# A minibinder for a toxin-activating lysine-acyltransferase

The target is a bacterial toxin-activating lysine-acyltransferase, an enzyme that attaches fatty acyl groups to lysines on a toxin precursor.

Target sequence: MIDKLPTKEKFQLIGEITTLMMNSSIHKHFRICDITNIIIPALRLNQFRIYRSDNTPVGFVSWAYFSDEIEKKYTDGSMLLKLEDWTSGDNLFFIDFIAPFGHAKKITQDLKNNIFPNREMAKALRFKQVGKLQKVASYYGKNVLRTQTLLDNQETISVLPEWH

Starting binder, 80 residues: SSGLTPEEKEFLKEYREMAKQLIEIAEELLKEDMPEDDREHLEKILSRLKKIKKNPQLDNSSQLFQLMQGVKIQMAKRAQ

Predicted structure:
């Protein structure tokens, strides 16, 4: 459970996140046990950010710090994550990015500019229809590499950082 | 019925379509030269995507999500 938050705030967060999940094409199919395995660890570690507009949830992002081994095993489907895996290394990896109401660009800018301004961040690939998914979006902190998100109709691949 | 509601059948159709599109991307990437470790990673992903496409289950959403992130990593490596 989320040990450091008041009980009321814990329930509010879970309710807000599940509301976002219900409106997400992939997350709406998650089981309640998937909340335990994928959502709760981020809340316990305080490795998340919730976004609200007029007291309504509009986005949720969570992240882990993977070892190379855990990243490979997670992304090839070999394992489910345990709590300790979320802090197994130094590779910043975004686990959840749930923004079903069109706020993905604003959220990406906040992550890049305010939360991780000095970190290279994992590239993001948005699922698209066949034939339109030709570029991989990448995003970095404002002090590392620029990023783009395909869902925001910004289709620029930035594979070389501009440091400033 | 087969034990699935019409809504559940639509979910499985969505999983099959998502798996199909990821398979196409993975197979296109595998046509390129790449380090052996990356090829091995992508081939595991492809094998599991094909299992989901062939027999999608209602509980596949989290694994499909994980495999999608693996494809994204491999696309990023090939773009560099």
């Amino acid at each position: 459970m989320i040990d450091k938050l008041p009980t009321k705030e814990k329930f509010q967060l879970i309710g807000e996140i599940t509301t976002l999940m219900m409106n997400s094409s992939i997350h709406k199919h998650f089981r309640i046990c998937d909340i335990t395995n994928i959502i709760i660890p981020a809340l316990r570690l305080n490795q998340f950010r919730i976004y609200r507009s007029d007291n309504t949830p509009v986005g949720f992002v969570s992240w882990a710090y993977f070892s190379d081994e855990i990243e490979k095993k997670y992304t090839d489907g070999s394992m489910l994550l345990k709590l300790e895996d979320w802090t197994s290394g130094d590779n910043l990896f975004f686990i959840d990015f749930i923004a079903p109401f069109g706020h993905a660009k604003k959220i990406t800018q906040d992550l890049k500019n305010n939360i991780f301004p000095n970190r290279e961040m994992a590239k993001a690939l948005r699922f698209k229809q066949v034939g339109k998914l030709q570029k991989v979006a990448s995003y970095y902190g404002k002090n590392v590499l620029r990023t783009q998100t395909l869902l925001d109709n910004q289709e620029t691949i930035s594979v070389l950082p501009e440091w400033h | 019925s087969s034990g699935l509601t019409p809504e559940e059948k639509e979910f499985l159709k969505e999983y099959r379509e998502m798996a199909k599109q990821l398979i196409e991307i993975a197979e296109e990437l595998l046509k390129e030269d790449m380090p052996e470790d990356d090829r091995e990673h992508l081939e595991k992903i492809l094998s599991r995507l094909k299992k989901i496409k062939k027999n999608p289950q209602l509980d596949n959403s989290s694994q499909l999500f994980q495999l999608m992130q693996g494809v994204k990593i491999q696309m990023a490596k090939r773009a560099q």

The site includes a partly aromatic patch at target Ile26, His29 and Phe30, a polar stretch around target Asp76, and strands carrying target Phe93 and Leu125. Three binder helices meet it.

All structures and binding outcomes here are computed predictions, with nothing measured in an assay. Each candidate makes two substitutions in the binder and is compared with the reference, the best design so far.

## Helix 3 and its flanking helices

Q: Which bin does Phe65Trp with Gln69Tyr fall into: stronger binder, weaker binder or no change?

A: A much weaker binder, as predicted. In helix 3, Phe65 rests against target Ile26, Phe30 and Ile95, while Gln69 touches target Phe93 and hydrogen-bonds to the Phe94 backbone. The candidate has no reliable placement. Larger side chains may crowd this area, and tyrosine cannot copy the amide's bonding geometry.

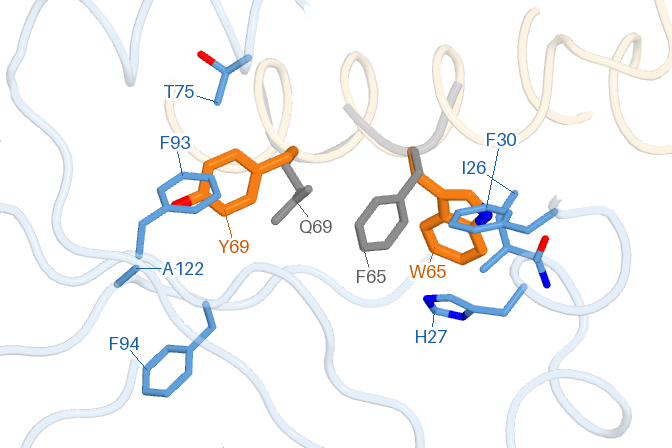
Phe65Trp and Gln69Tyr overlaid on the earlier pose near target Phe30 and Phe93, with old side chains gray, new ones orange and target residues blue. Only one of the repeated predictions is pictured each time, with dashes for its possible hydrogen bonds; the text follows the consensus of the predictions, so the two can differ.

Q: Is the Gln21Leu, Lys44Tyr candidate expected to bind worse?

A: Yes, far worse. Gln21 in helix 1 touches target Val130, and Lys44 in helix 2 forms a salt bridge with target Asp76. No dependable pose emerges. Losing the charge pair is a plausible cause, though Leu21 may contribute.

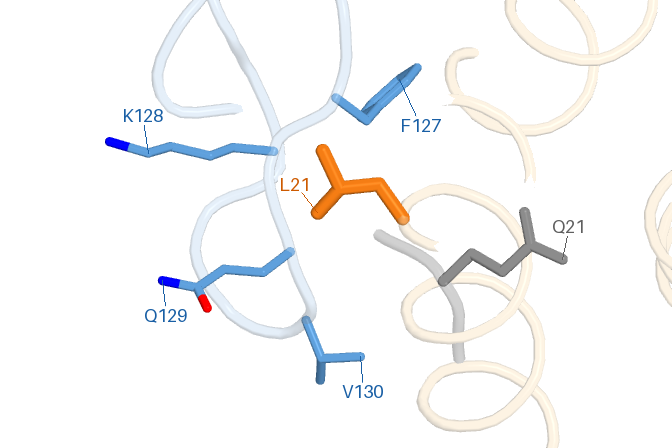
Gln21Leu beside target Phe127, Gln129 and Val130.

Q: Is Tyr15Phe with Gln21Glu predicted to be affinity-enhancing, affinity-reducing or neutral?

A: Affinity-enhancing. In helix 1, Phe15 lies against target His29 as tyrosine did, so that contact needs no hydroxyl. Glu21 gives up target Val130 and only grazes Gly131. These contacts do not explain the gain. Both substitutions enter the reference.

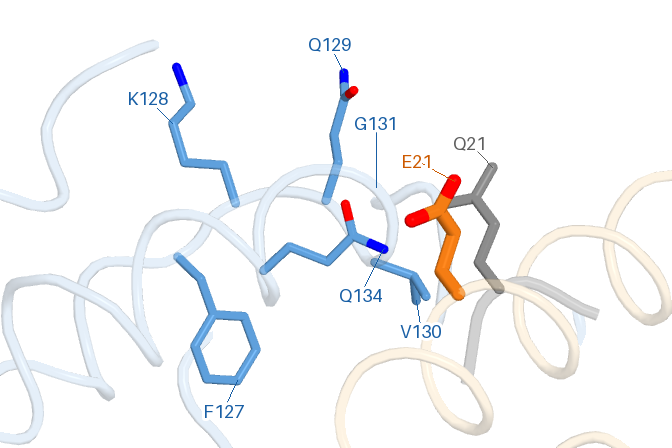
Gln21Glu near target Val130 and Gly131.

## Around target Asp76

Q: What verdict does Arg48Met with Lys72Pro earn for binding?

A: Strongly unfavourable; predicted binding drops sharply, with no settled pose. Arg48 in helix 2 makes a salt bridge to target Asp76 and hydrogen bonds to Ser78 and the Asp76 and Gly77 backbone, which methionine cannot reproduce. Binder Lys72 lies along target Ala124, Leu125 and Phe127, and proline there probably distorts helix 3.

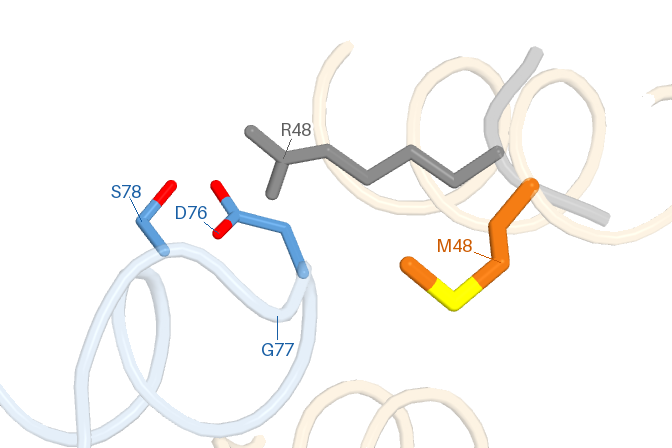
Arg48Met overlaid on the earlier pose beside target Asp76, Gly77 and Ser78.

Q: Does the Leu67Ala, Gln69Arg candidate bind less well than the reference in the prediction?

A: Yes, much less well. Leu67 in helix 3 leans on target Asp76, and Gln69 bonds to the backbone of target Phe94 and Ile95. The candidate's position is uncertain. Alanine may leave a gap, while arginine may be too long to meet the strand as glutamine does.

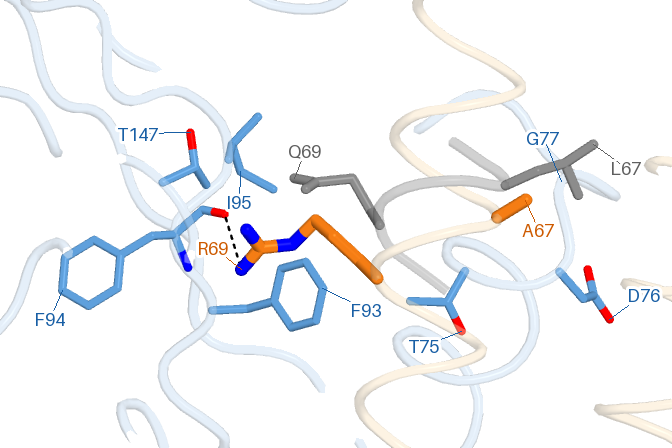
Leu67Ala and Gln69Arg near target Asp76, Phe93, Phe94 and Ile95.

Q: Does Glu14Val with Leu67Tyr leave predicted binding intact?

A: No, it severely impairs it, leaving no trustworthy pose. Valine cannot make the hydrogen bond from Glu14 in helix 1 to target His29. Tyrosine may also be too bulky for the space Leu67 fills beside target Asp76.

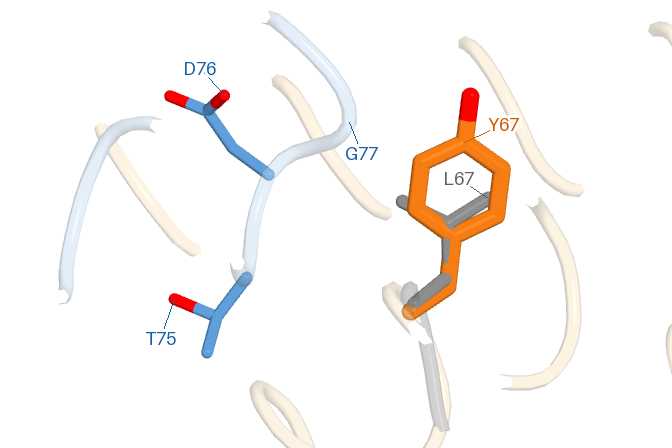
Leu67Tyr overlaid on the earlier pose beside target Thr75, Asp76 and Gly77.

## Along helix 3 and its neighbours

Q: Sort Phe15Met with Ile73Lys: stronger binder, weaker binder or no change?

A: A weaker binder by prediction. Met15 fails to keep the ring's steady contact with target His29. In helix 3, Ile73 touches target Glu71 and Phe93; lysine gains a salt bridge to Glu71 but loses Phe93, and the binder shifts. The new charge pair apparently does not repay the lost packing.

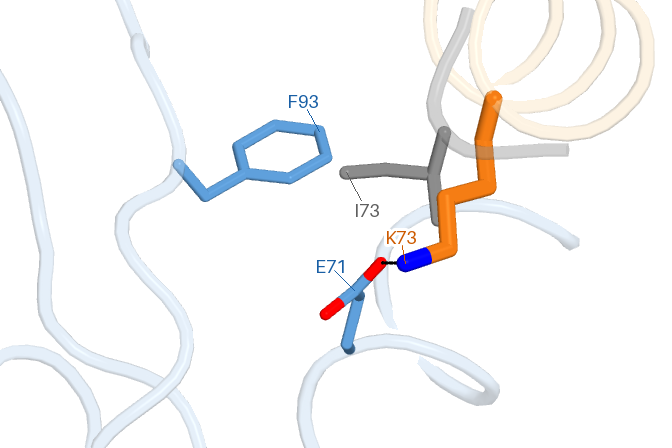
Ile73Lys beside target Glu71 and Phe93.

Q: Should the Gln66Trp, Met75Ile candidate be expected to bind worse?

A: Yes, by a wide margin. In helix 3, Gln66 sits against target Tyr74 and Met75 reaches target Val136. The candidate finds no convincing placement. Tryptophan may overfill its site, and β-branched isoleucine suits a helix less well than methionine.

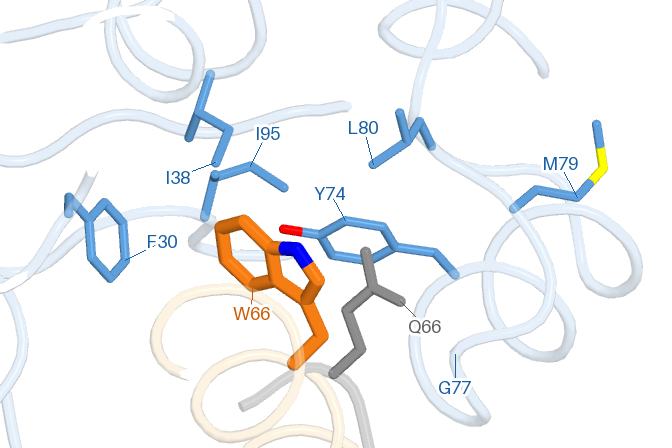
Gln66Trp near target Tyr74, Gly77 and Met79.

Q: How does Leu22Tyr with Leu67Gly classify: affinity-enhancing, affinity-reducing or neutral?

A: Strongly affinity-reducing, as modelled, with the pose unresolved. Leu22 in helix 1 touches target Leu133, where tyrosine adds bulk and polarity. Glycine removes the side chain facing target Asp76 and may loosen helix 3. Alanine, tyrosine and glycine all accompany large losses at position 67, suggesting that leucine fits well, although none is tested alone.

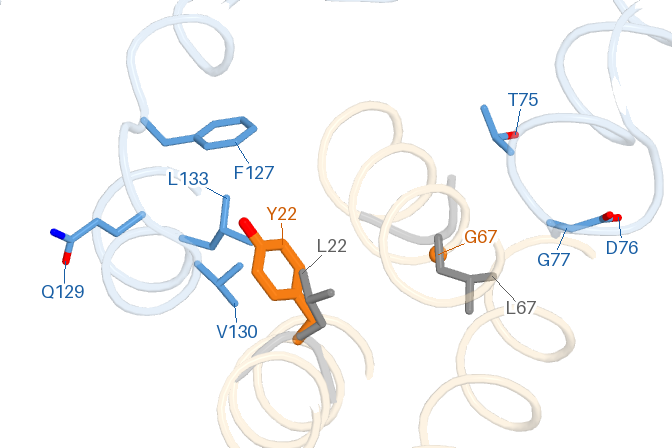
Leu22Tyr and Leu67Gly overlaid on the earlier pose near target Leu133 and Asp76.

Q: What is the verdict on Ile45His with Ala76Phe?

A: Very unfavourable; computed binding falls steeply, and no pose is credible. Ile45 in helix 2 rests on target Asp76, while binder Ala76, late in helix 3, just brushes target Ala122. Histidine may pack poorly in place of isoleucine, or phenylalanine may lack room.

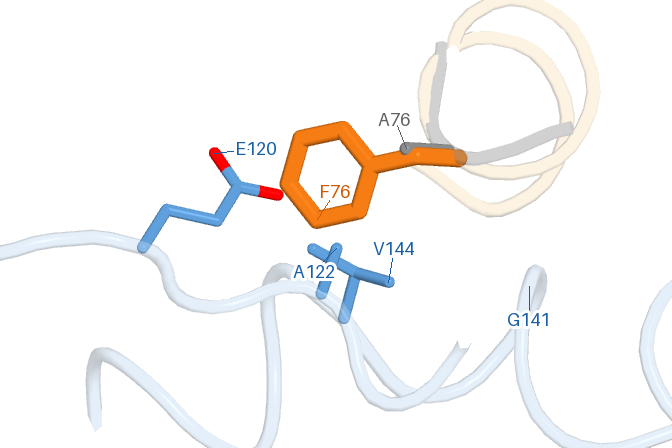
Ala76Phe overlaid on the earlier pose near target Glu120, Ala122 and Val144.

## The His29 patch and the opposite edge

Q: Is the Phe15Tyr, Ser61Gly candidate predicted to bind less well than the reference?

A: Yes, far less well, with no clear placement. Phe15 touches target His29. Ser61, early in helix 3, contacts target His29 and Phe30 and hydrogen-bonds to the His29 backbone. Because the starting design docks with Tyr15, suspicion falls on glycine, which offers no side chain and destabilises helices.

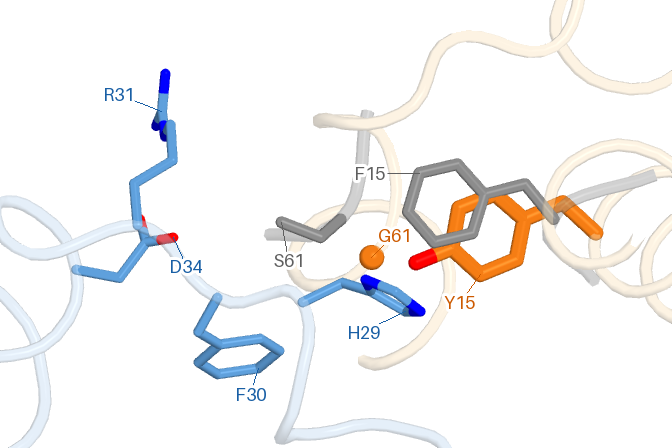
Phe15Tyr and Ser61Gly near target His29, Phe30 and Arg31.

Q: Does predicted binding survive Phe11Tyr with Lys72Ile intact?

A: No, it is impaired, and the pose is in doubt. Phe11 in helix 1 touches target His29, where an added hydroxyl may fit awkwardly. Isoleucine, like proline, may lack the reach and flexibility that let binder Lys72 lie along target Ala124, Leu125 and Phe127.

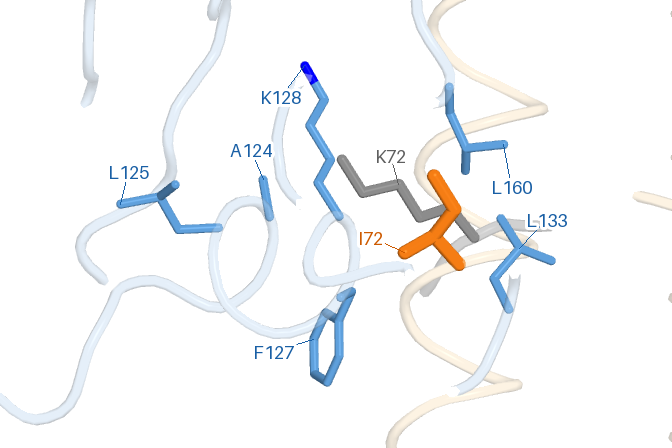
Lys72Ile beside target Ala124, Leu125 and Phe127.

Q: Where does Phe65His with Met75Ala belong: stronger binder, weaker binder or no change?

A: It is a stronger predicted binder. His65 keeps target Ile26 and Phe30 but loses phenylalanine's contacts with His27 and Ile95. Ala75 touches target Leu125, whereas methionine reached Val136. Smaller side chains may let helix 3 seat more comfortably, consistent with the losses involving Trp65 and Ile75. Neither substitution can claim the gain alone, and both join the reference.

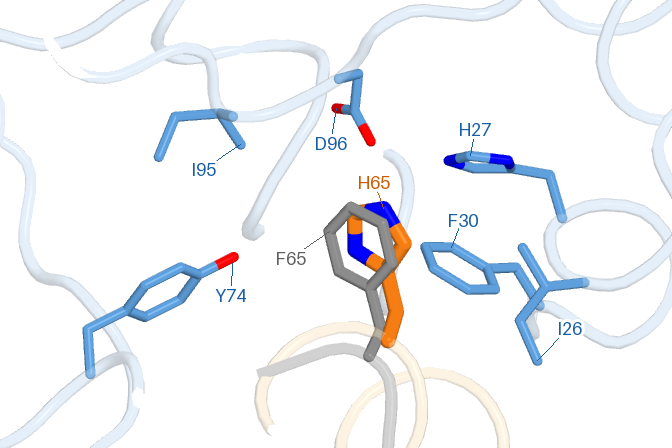
Phe65His among target Ile26, His27, Phe30 and Ile95.

Q: Is the Ser61Thr, Ile73Ala candidate going to bind worse, according to the prediction?

A: Yes, worse. Thr61 preserves serine's contacts with target His29 and Phe30, including the backbone hydrogen bond. Ala73 loses isoleucine's hold on target Glu71, Thr75 and Phe93. That loss is the likelier cause, echoing the departure from Phe93 seen with Lys73.

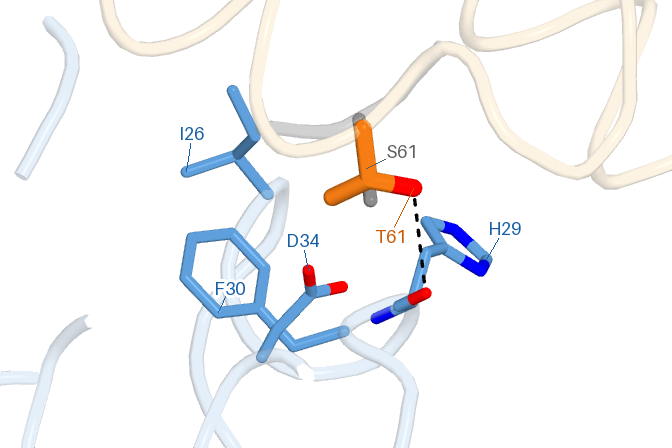
Ser61Thr beside target Ile26, His29 and Phe30.

Q: Classify Phe11Thr with Ser61Ala as affinity-enhancing, affinity-reducing or neutral.

A: Strongly affinity-enhancing in the prediction. Thr11 still touches target His29, and Ala61 keeps target His29 and Phe30 without the hydrogen bond. Elsewhere, binder Glu21 gains target Pro161, while binder Leu64 loses target Ile26. Alanine may supply enough packing while favouring the helix more than serine, threonine or glycine, though Thr11 could share the credit. Both substitutions carry into the reference.

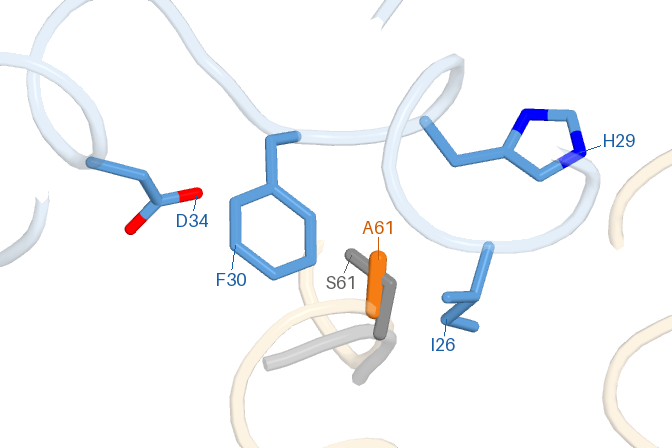
Ser61Ala beside target Ile26, His29 and Phe30.

Q: What verdict would you give Ala61Asn with Gln66His?

A: Highly unfavourable; expected binding drops a long way, and the binder cannot be placed with confidence. Asparagine brings a larger, polar group to the spot Ala61 occupies against target His29 and Phe30. Gln66 hydrogen-bonds to the backbone of target Tyr74 and Met79, an arrangement that histidine, like tryptophan, probably cannot match.

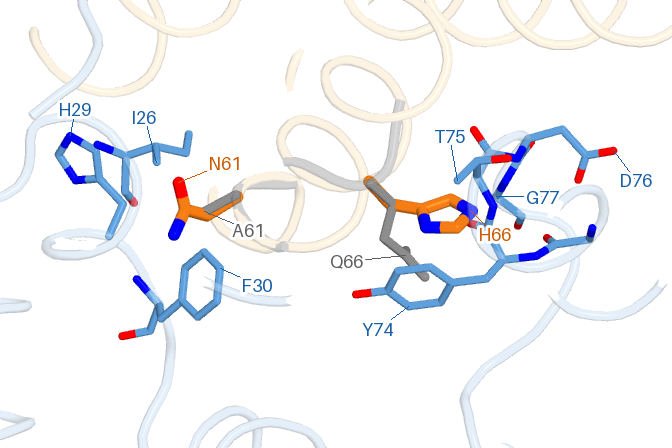
Ala61Asn and Gln66His overlaid on the earlier pose near target His29, Phe30 and Tyr74.

Q: Does the Phe15Tyr, Ile25Phe candidate bind less well than the reference?

A: No, it is predicted to bind about as well. Tyr15 retains target His29. In helix 1, Phe25 keeps isoleucine's contact with target Phe127 but loses Leu160, and binder Glu21 loses target Pro161. Both rings appear tolerated without benefit, so the reference stands.

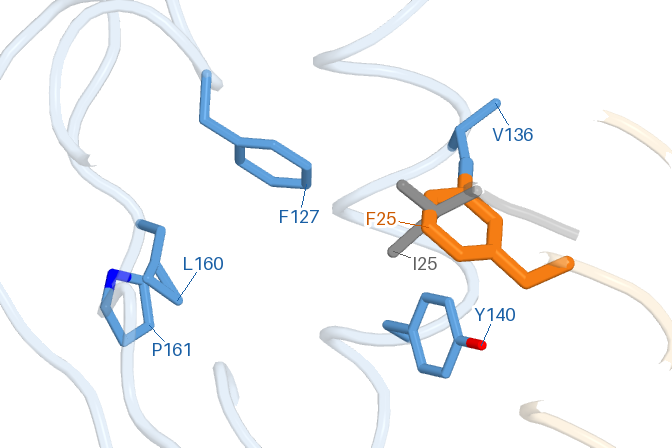
Ile25Phe near target Phe127, Leu160 and Pro161.

## What this target wants

The best design carries Phe11Thr, Tyr15Phe, Gln21Glu, Ser61Ala, Phe65His and Met75Ala. It has a confidently modelled interface and is predicted to bind far better than the starting design.

Final sequence: SSGLTPEEKETLKEFREMAKELIEIAEELLKEDMPEDDREHLEKILSRLKKIKKNPQLDNASQLHQLMQGVKIQAAKRAQ

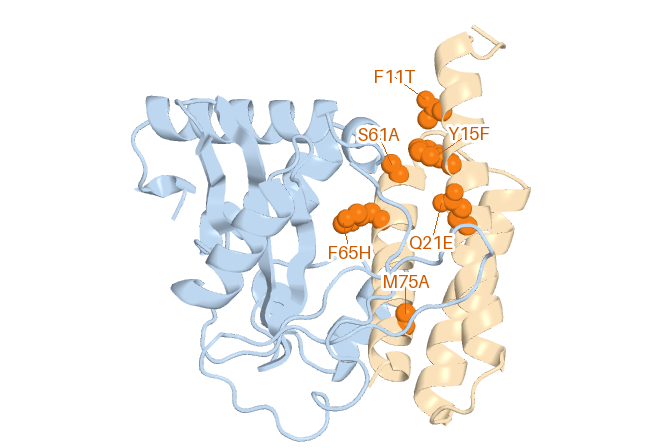
The final complex, with the target pale blue, the binder pale orange and side chains that differ from the start as orange spheres.

Because substitutions come in pairs, preferences at single positions remain inferences. Around target Ile26, His29 and Phe30, the predictions favour small residues at binder positions 11 and 61, a hydrogen-bonding Glu14, an aromatic ring at 15 and a modest ring such as histidine at 65. Around target Asp76, they favour positive charge from Lys44 and Arg48, supported by aliphatic Ile45 and Leu67.

Along helix 3, they favour the amides of Gln66 and Gln69 for bonding to target backbone, a long, flexible Lys72, hydrophobic Ile73 against target Phe93, and small residues at 75 and 76. Binder Glu21, Leu22 and Ile25 complete the interface against target Pro161, Trp163 and Phe127, respectively.

The predictions argue against glycine or proline in helix 3, bulkier rings at 65, 66, 67, 69 or 76, removing the positive charges facing target Asp76, and trading the packing on target Phe93 for a salt bridge.